# Side-chain variants of a nanobody against glutaredoxin-1

The target is glutaredoxin-1 from Gnathostomata: MAQEFVTARIKGDKVVVFLKPLCPYCVMAKDVLSKYGFKSGHLEFIDITGRDDMSEIQDYLNKITGERTVPRVFIGKKCVGGGSDVKALDKSGKLEGMLKSIGSLQ

The starting nanobody, numbered sequentially along its chain, is: EVQLVESGGGLVQPGRSLTLSCAASGFTFRNYLSGWYRQAPGKQRELVAAIDRRNIYYADSVKGRFTISRDNAKNSIYLQMNSLRPEDTALYYCARHVGTDGSDKLVWGQGTQVTVSS

Predicted complex (target, then binder):
Amino acid sequence: MAQEFVTARIKGDKVVVFLKPLCPYCVMAKDVLSKYGFKSGHLEFIDITGRDDMSEIQDYLNKITGERTVPRVFIGKKCVGGGSDVKALDKSGKLEGMLKSIGSLQ
Amino acid sequence: EVQLVESGGGLVQPGRSLTLSCAASGFTFRNYLSGWYRQAPGKQRELVAAIDRRNIYYADSVKGRFTISRDNAKNSIYLQMNSLRPEDTALYYCARHVGTDGSDKLVWGQGTQVTVSS
Repeated sequence: MAQEFVTARIKGDKVVVFLKPLCPYCVMAKDVLSKYGFKSGHLEFIDITGRDDMSEIQDYLNKITGERTVPRVFIGKKCVGGGSDVKALDKSGKLEGMLKSIGSLQ
Repeated sequence: EVQLVESGGGLVQPGRSLTLSCAASGFTFRNYLSGWYRQAPGKQRELVAAIDRRNIYYADSVKGRFTISRDNAKNSIYLQMNSLRPEDTALYYCARHVGTDGSDKLVWGQGTQVTVSS
């Protein structure tokens, strides 16, 4: 269930963020990513708050990324980390190139 | 015993300013991700501003008008609210994130009411 939920959403040409809306780092990641012009359906924010399988989803994210925390940010099939990691990529100028390289931007 | 006590709410006219305070006991703000949240009647609670060791974040609706700050000597965080609008009317909560995973639990204060009305 949790593995299938997570793996069904991660695709090589899109950005997927597993998040909880009250988490400030999740809001930070959302704000940073939302600046870019994504193709329709190529940026997805997945709120796991209140799901019956929330803990299992975080356990699976921990298994595949090494961290249980939100946000978990996937650019294509690669986890780039959390909100502070995405902000750092943006500040360094690397984020746009990564997003272009997977074909996610208009 | 971890406690958060908000103060400084009140009734103010649109365009005026107000400063909210949150005093903590049982932990030090310096070491934790903390912030201000608000809940208007009939709406979900939302993040307004957050602060950790090095970073500050603001919701888009308050950028340029609100300023979060921390005074480590008084173990307090503040929210300076300028150019208040009726849509800022809400119960304002101070909160601290708990644990190393940071996002799973919040410790809340009791809230302080801010009402912006003519």

All structures and binding effects described here come from computational prediction, not from laboratory measurement.

## S103F

S103F, in CDR3, makes a better predicted binder and becomes the baseline. The binder's Ser103 touches only target Cys23, whereas Phe103 lies across Lys20, Leu22, Cys23 and Pro24. Backbone hydrogen bonds also form, from Phe103 to target Lys20 and from neighbouring Gly102 to target Lys20 and Gln58. The ring probably covers a largely nonpolar patch that serine is too small to span.

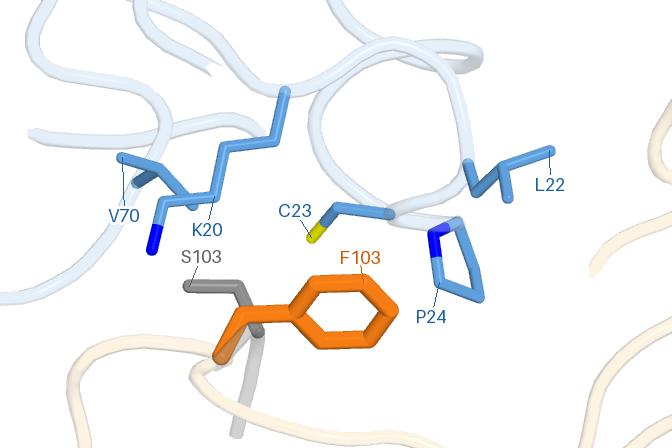
S103F, with the old side chain in gray, the new one in orange, and target Lys20, Leu22, Cys23, Pro24 and Val70 in blue. The close-ups each come from a single predicted structure, whose polar contacts are dashed; some don't hold up in repeat predictions, and the text doesn't count them.

## D104L

The CDR3 mutation D104L is expected to reduce affinity sharply and is not kept. In the baseline, Asp104 forms salt bridges with target Lys20 and Arg68. Leucine has a similar shape but cannot pair with either charge, a likely cause of the loss, although the variant yields no reliable model of the complex.

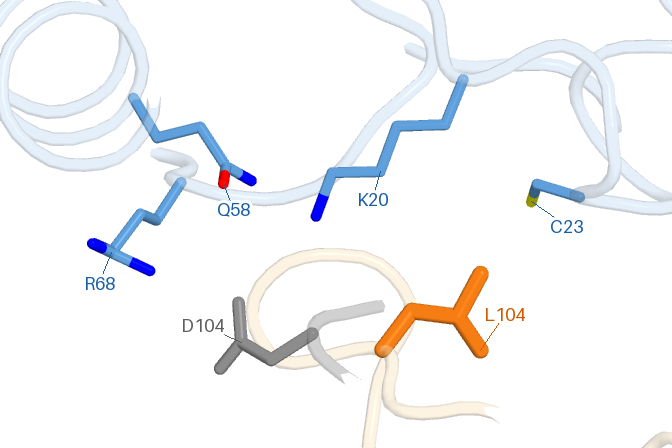
D104L near target Lys20, Cys23, Gln58 and Arg68.

## D104T/L106W

With D104T/L106W, both in CDR3, the design is a poorer predicted binder, and the baseline stands. Thr104 trades the salt bridges for a hydrogen bond to target Lys20 and a contact with Met54. Trp106 meets target Pro24, where Leu106 meets Leu22. The binder's Phe103 gains target Tyr25 and Val70, but its backbone hydrogen bond to Lys20 disappears, as does that from Gly102 to target Gln58. Lost charge, added bulk or both could be responsible.

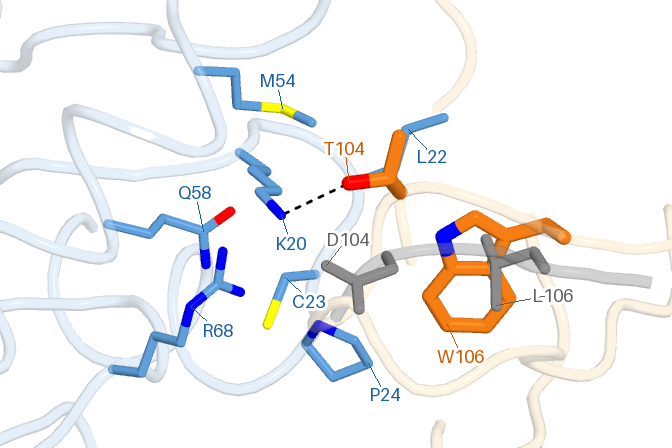
D104T/L106W among target residues including Lys20, Leu22, Pro24, Met54 and Arg68.

## L33R

L33R, in CDR1, gives a far poorer predicted binder and is set aside. Leu33 rests against Pro24 and Tyr25 in a target helix. The arginine variant cannot be placed with confidence, but a long, charged side chain plausibly fits badly against these two rings.

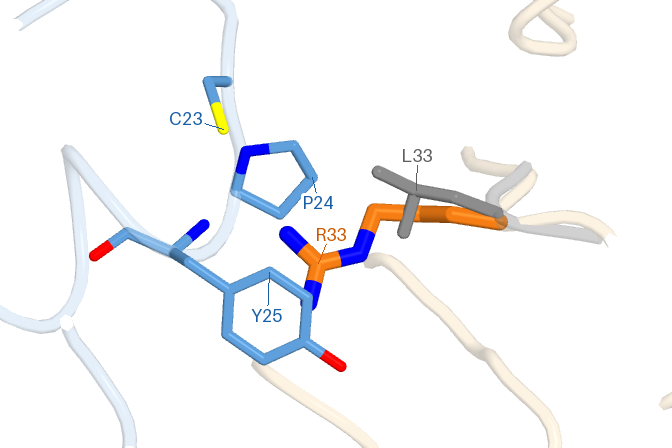
L33R, laid onto the baseline pose, beside target Cys23, Pro24 and Tyr25.

## G102Y

Introducing G102Y into CDR3 is expected to reduce affinity, so glycine stays. The backbone hydrogen bonds from Gly102 to target Lys20 and Gln58 give way to a contact between Tyr102 and target Thr69. The binder's Asp101 gains a salt bridge with target Arg68, while its Leu106 loses target Leu22. A bulky ring may force the loop out of its hydrogen-bonding shape.

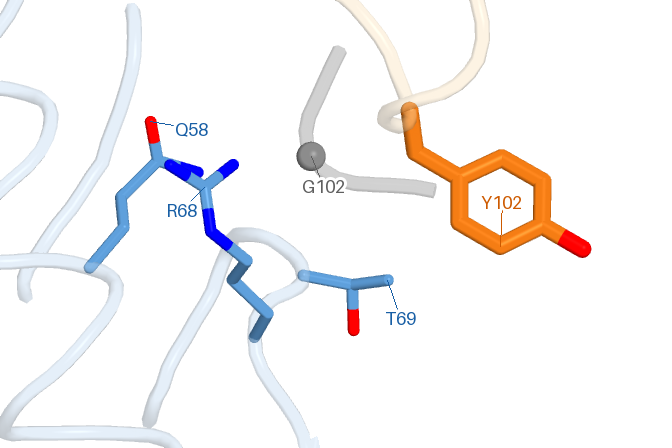
G102Y with target Gln58, Arg68 and Thr69.

## L33P

The design carrying L33P in CDR1 is a much poorer predicted binder and is dropped. No dependable pose shows what becomes of leucine's contacts with target Pro24 and Tyr25. Proline has less reach, restricts the backbone and lacks an amide hydrogen, so it may disturb both the packing and the local fold.

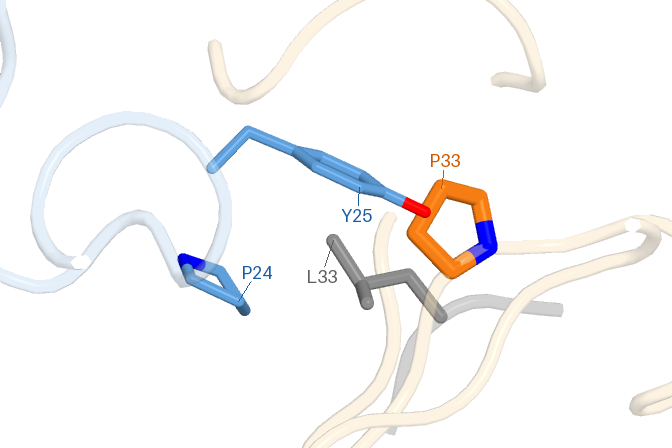
L33P next to target Pro24 and Tyr25.

## D52T/G102L

Pairing CDR2 and CDR3 mutations in D52T/G102L is expected to reduce affinity greatly, and neither is retained. In the baseline, Asp52 hydrogen-bonds to target Tyr25, and the Gly102 backbone to target Lys20 and Gln58. Both sites may be disrupted, but the variant's placement is uncertain and the two effects cannot be separated.

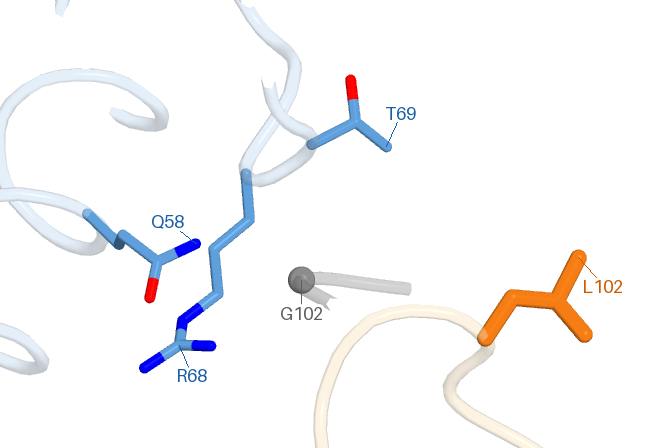
G102L, with the variant laid onto the baseline pose, near target Gln58, Arg68 and Thr69.

## Y57I

Y57I, in CDR2, is expected to enhance affinity and joins S103F in the baseline. Tyr57 contacts target Val27 and Met28 and hydrogen-bonds to Asp31. Ile57 keeps Met28 and exchanges the others for Pro24 and Tyr25, while the binder's Asp101 loses target Thr69. A compact, branched hydrocarbon apparently fits this face of the helix well enough to outweigh a lost hydrogen bond.

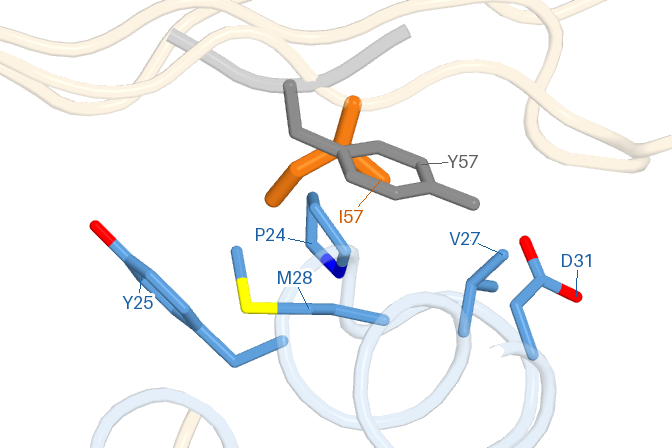
Y57I against target Pro24, Tyr25, Val27, Met28 and Asp31.

## I57E

At the same position, I57E produces a far poorer predicted binder, and isoleucine remains. Glu57 still touches target Met28 and forms a salt bridge with Lys87, but gives up Pro24 and Tyr25. The ion pair seems unable to repay the lost packing and the cost of drawing a carboxylate out of water.

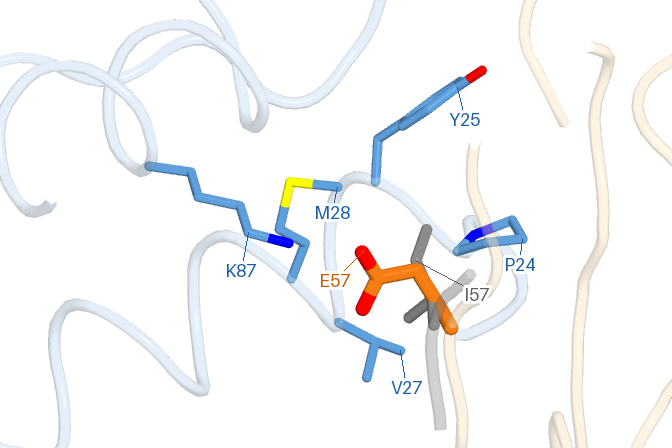
I57E with target Pro24, Tyr25, Val27, Met28 and Lys87.

## F103K

Reduced affinity is expected from F103K in CDR3, which is not adopted. Phe103 covers target Leu22, Cys23 and Pro24, whereas Lys103 lies against Met54. The binder's Asn55 picks up target Tyr25, but this apparently does not make up for uncovering the nonpolar patch.

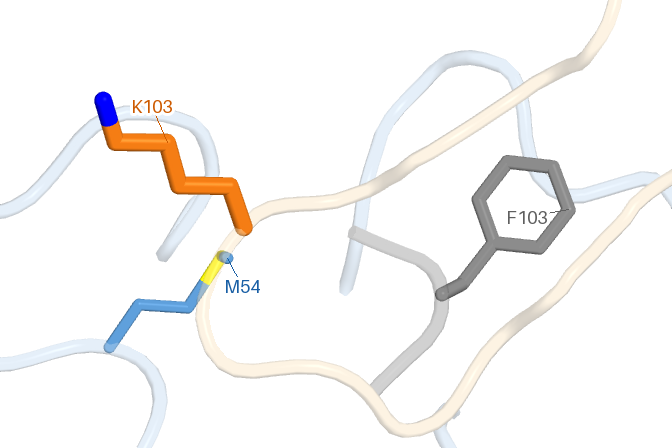
F103K near target Met54, with the old binder laid onto the new pose.

## F103P

F103P also yields a poorer predicted binder, leaving the baseline unchanged. Pro103 only grazes target Lys20 and Cys23, and the packing against Leu22 and Pro24 is gone. Taken with serine and lysine, this suggests that the position needs a broad surface as well as nonpolar character.

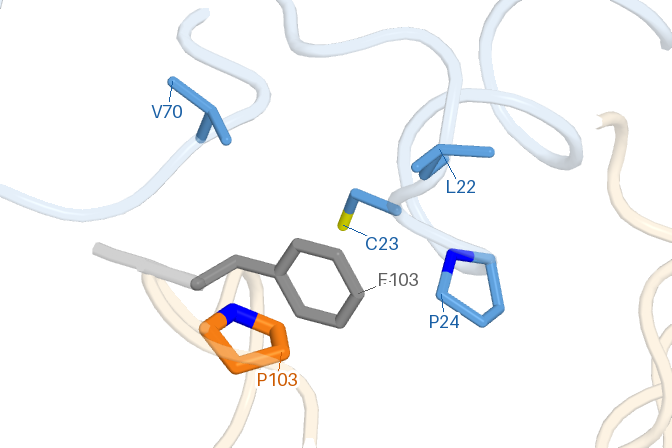
F103P beside target Leu22, Cys23, Pro24 and Val70.

## G102N

G102N leaves predicted affinity about the same and is not carried forward. Asn102 makes only a glancing contact with target Lys20, without glycine's backbone hydrogen bonds to Lys20 and Gln58. The contacts do not explain this tolerance. Those bonds may be dispensable, in which case the result with tyrosine more likely reflects its bulk.

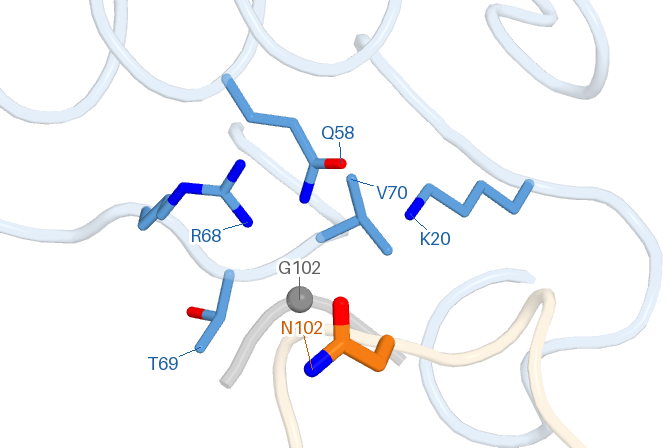
G102N among target Lys20, Gln58, Arg68, Thr69 and Val70.

## L33I

With L33I in CDR1, the design is a comparable predicted binder, and the baseline keeps leucine. Ile33 just brushes target Pro24, where Leu33 sits against both Pro24 and Tyr25. Given the results with arginine and proline, an aliphatic side chain on an ordinary backbone may matter more here than the exact contacts.

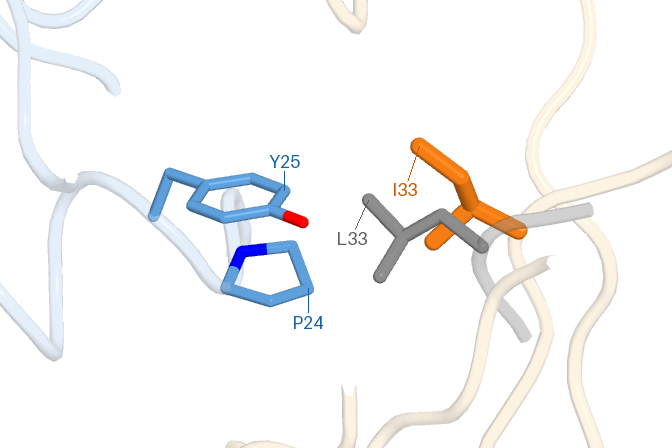
L33I alongside target Pro24 and Tyr25.

## N55I/D101Y

N55I/D101Y, spanning CDR2 and CDR3, is expected to enhance affinity, and both mutations enter the baseline. Asn55 scarcely reaches target Tyr25, but Ile55 packs against it, as the binder's Asp52 now does too. Tyr101 contacts target Thr69 in place of the aspartate's contact with Arg68. Fuller burial of Tyr25 and an aromatic surface against Thr69 could each help, but neither mutation is tested alone.

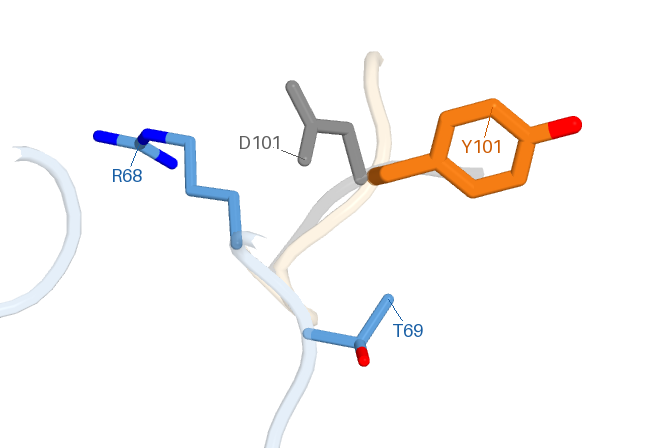
D101Y with target Arg68 and Thr69.

## Y101F

Predicted affinity is essentially unchanged by Y101F in CDR3, so tyrosine is retained. Tyr101 rests on target Thr69, while Phe101 only skims Arg68 and Thr69. Neither the hydroxyl nor the closer contact appears to contribute much.

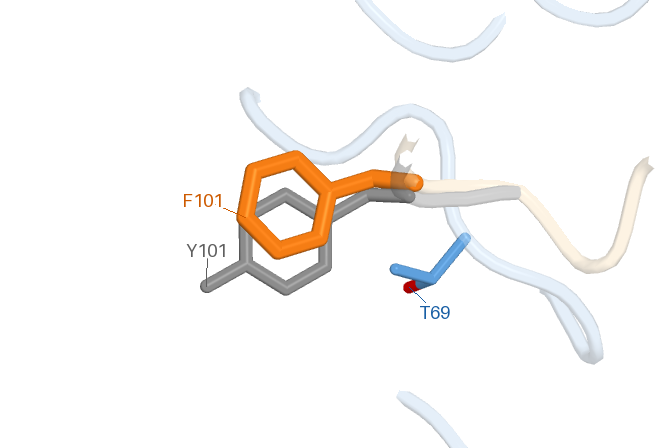
Y101F beside target Thr69.

## L33I/I57V

Combining CDR1 and CDR2 mutations in L33I/I57V makes a poorer predicted binder, and the baseline holds. Binder residue 33 shifts from target Pro24 to Tyr25. Val57 keeps target Pro24 and gains Val27 but loses Tyr25 and Met28. Elsewhere, the binder's Ile55 reaches target Met28 and its Lys63 forms a salt bridge with Asp31, while its Asp52, Tyr101 and Phe103 lose packing against target Tyr25, Thr69 and Lys20, respectively. Because L33I alone is neutral on an earlier baseline, the shorter valine is the likelier cause, though a joint effect remains possible.

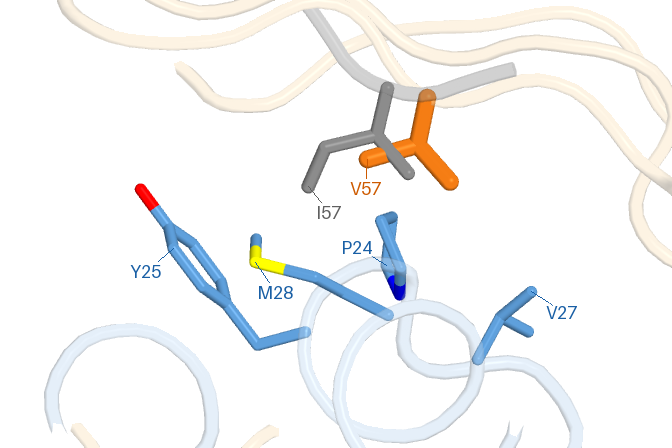
I57V against target Pro24, Tyr25, Val27 and Met28.

## N55I/Y57I/D101Y/S103F and its interface

The best design of the series carries N55I/Y57I/D101Y/S103F. It is a far better predicted binder than the starting nanobody, and its interface is modelled with confidence.

Its sequence is: EVQLVESGGGLVQPGRSLTLSCAASGFTFRNYLSGWYRQAPGKQRELVAAIDRRIIIYADSVKGRFTISRDNAKNSIYLQMNSLRPEDTALYYCARHVGTYGFDKLVWGQGTQVTVSS

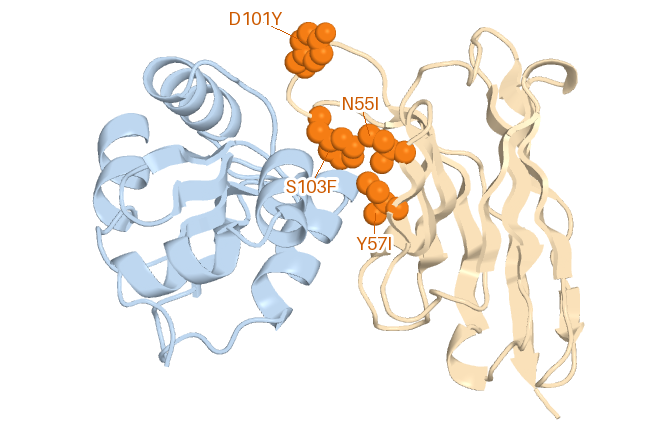
The whole final complex, with the target in pale blue, the binder in pale orange and the side chains that differ from the start as orange spheres.

The predictions favor a binder that surrounds the target's Leu22 to Met28 stretch with nonpolar side chains. Phenylalanine is preferred at binder position 103, covering target Lys20 and Leu22 to Pro24, and isoleucine at 57, against target Pro24, Tyr25 and Met28. Position 33 accepts leucine or, as a single change, isoleucine. Ile55 and an aromatic residue at 101 are favored as a pair. The binder's Tyr37, Leu106 and Trp108 gather around target Leu22, and its Leu47 and Ala50 meet Pro24, although none of these is varied alone.

Among the polar contacts, the predictions favor aspartate at binder position 104, facing target Lys20 and Arg68 and paired with Arg68 in the final model. Position 102 takes glycine or asparagine, and the binder's Asp52 supplies a hydrogen bond to target Tyr25 whose separate value is untested. The changes to avoid are arginine or proline at 33, glutamate at 57, a bulky residue at 102, a small or charged residue at 103, and loss of the negative charge at 104.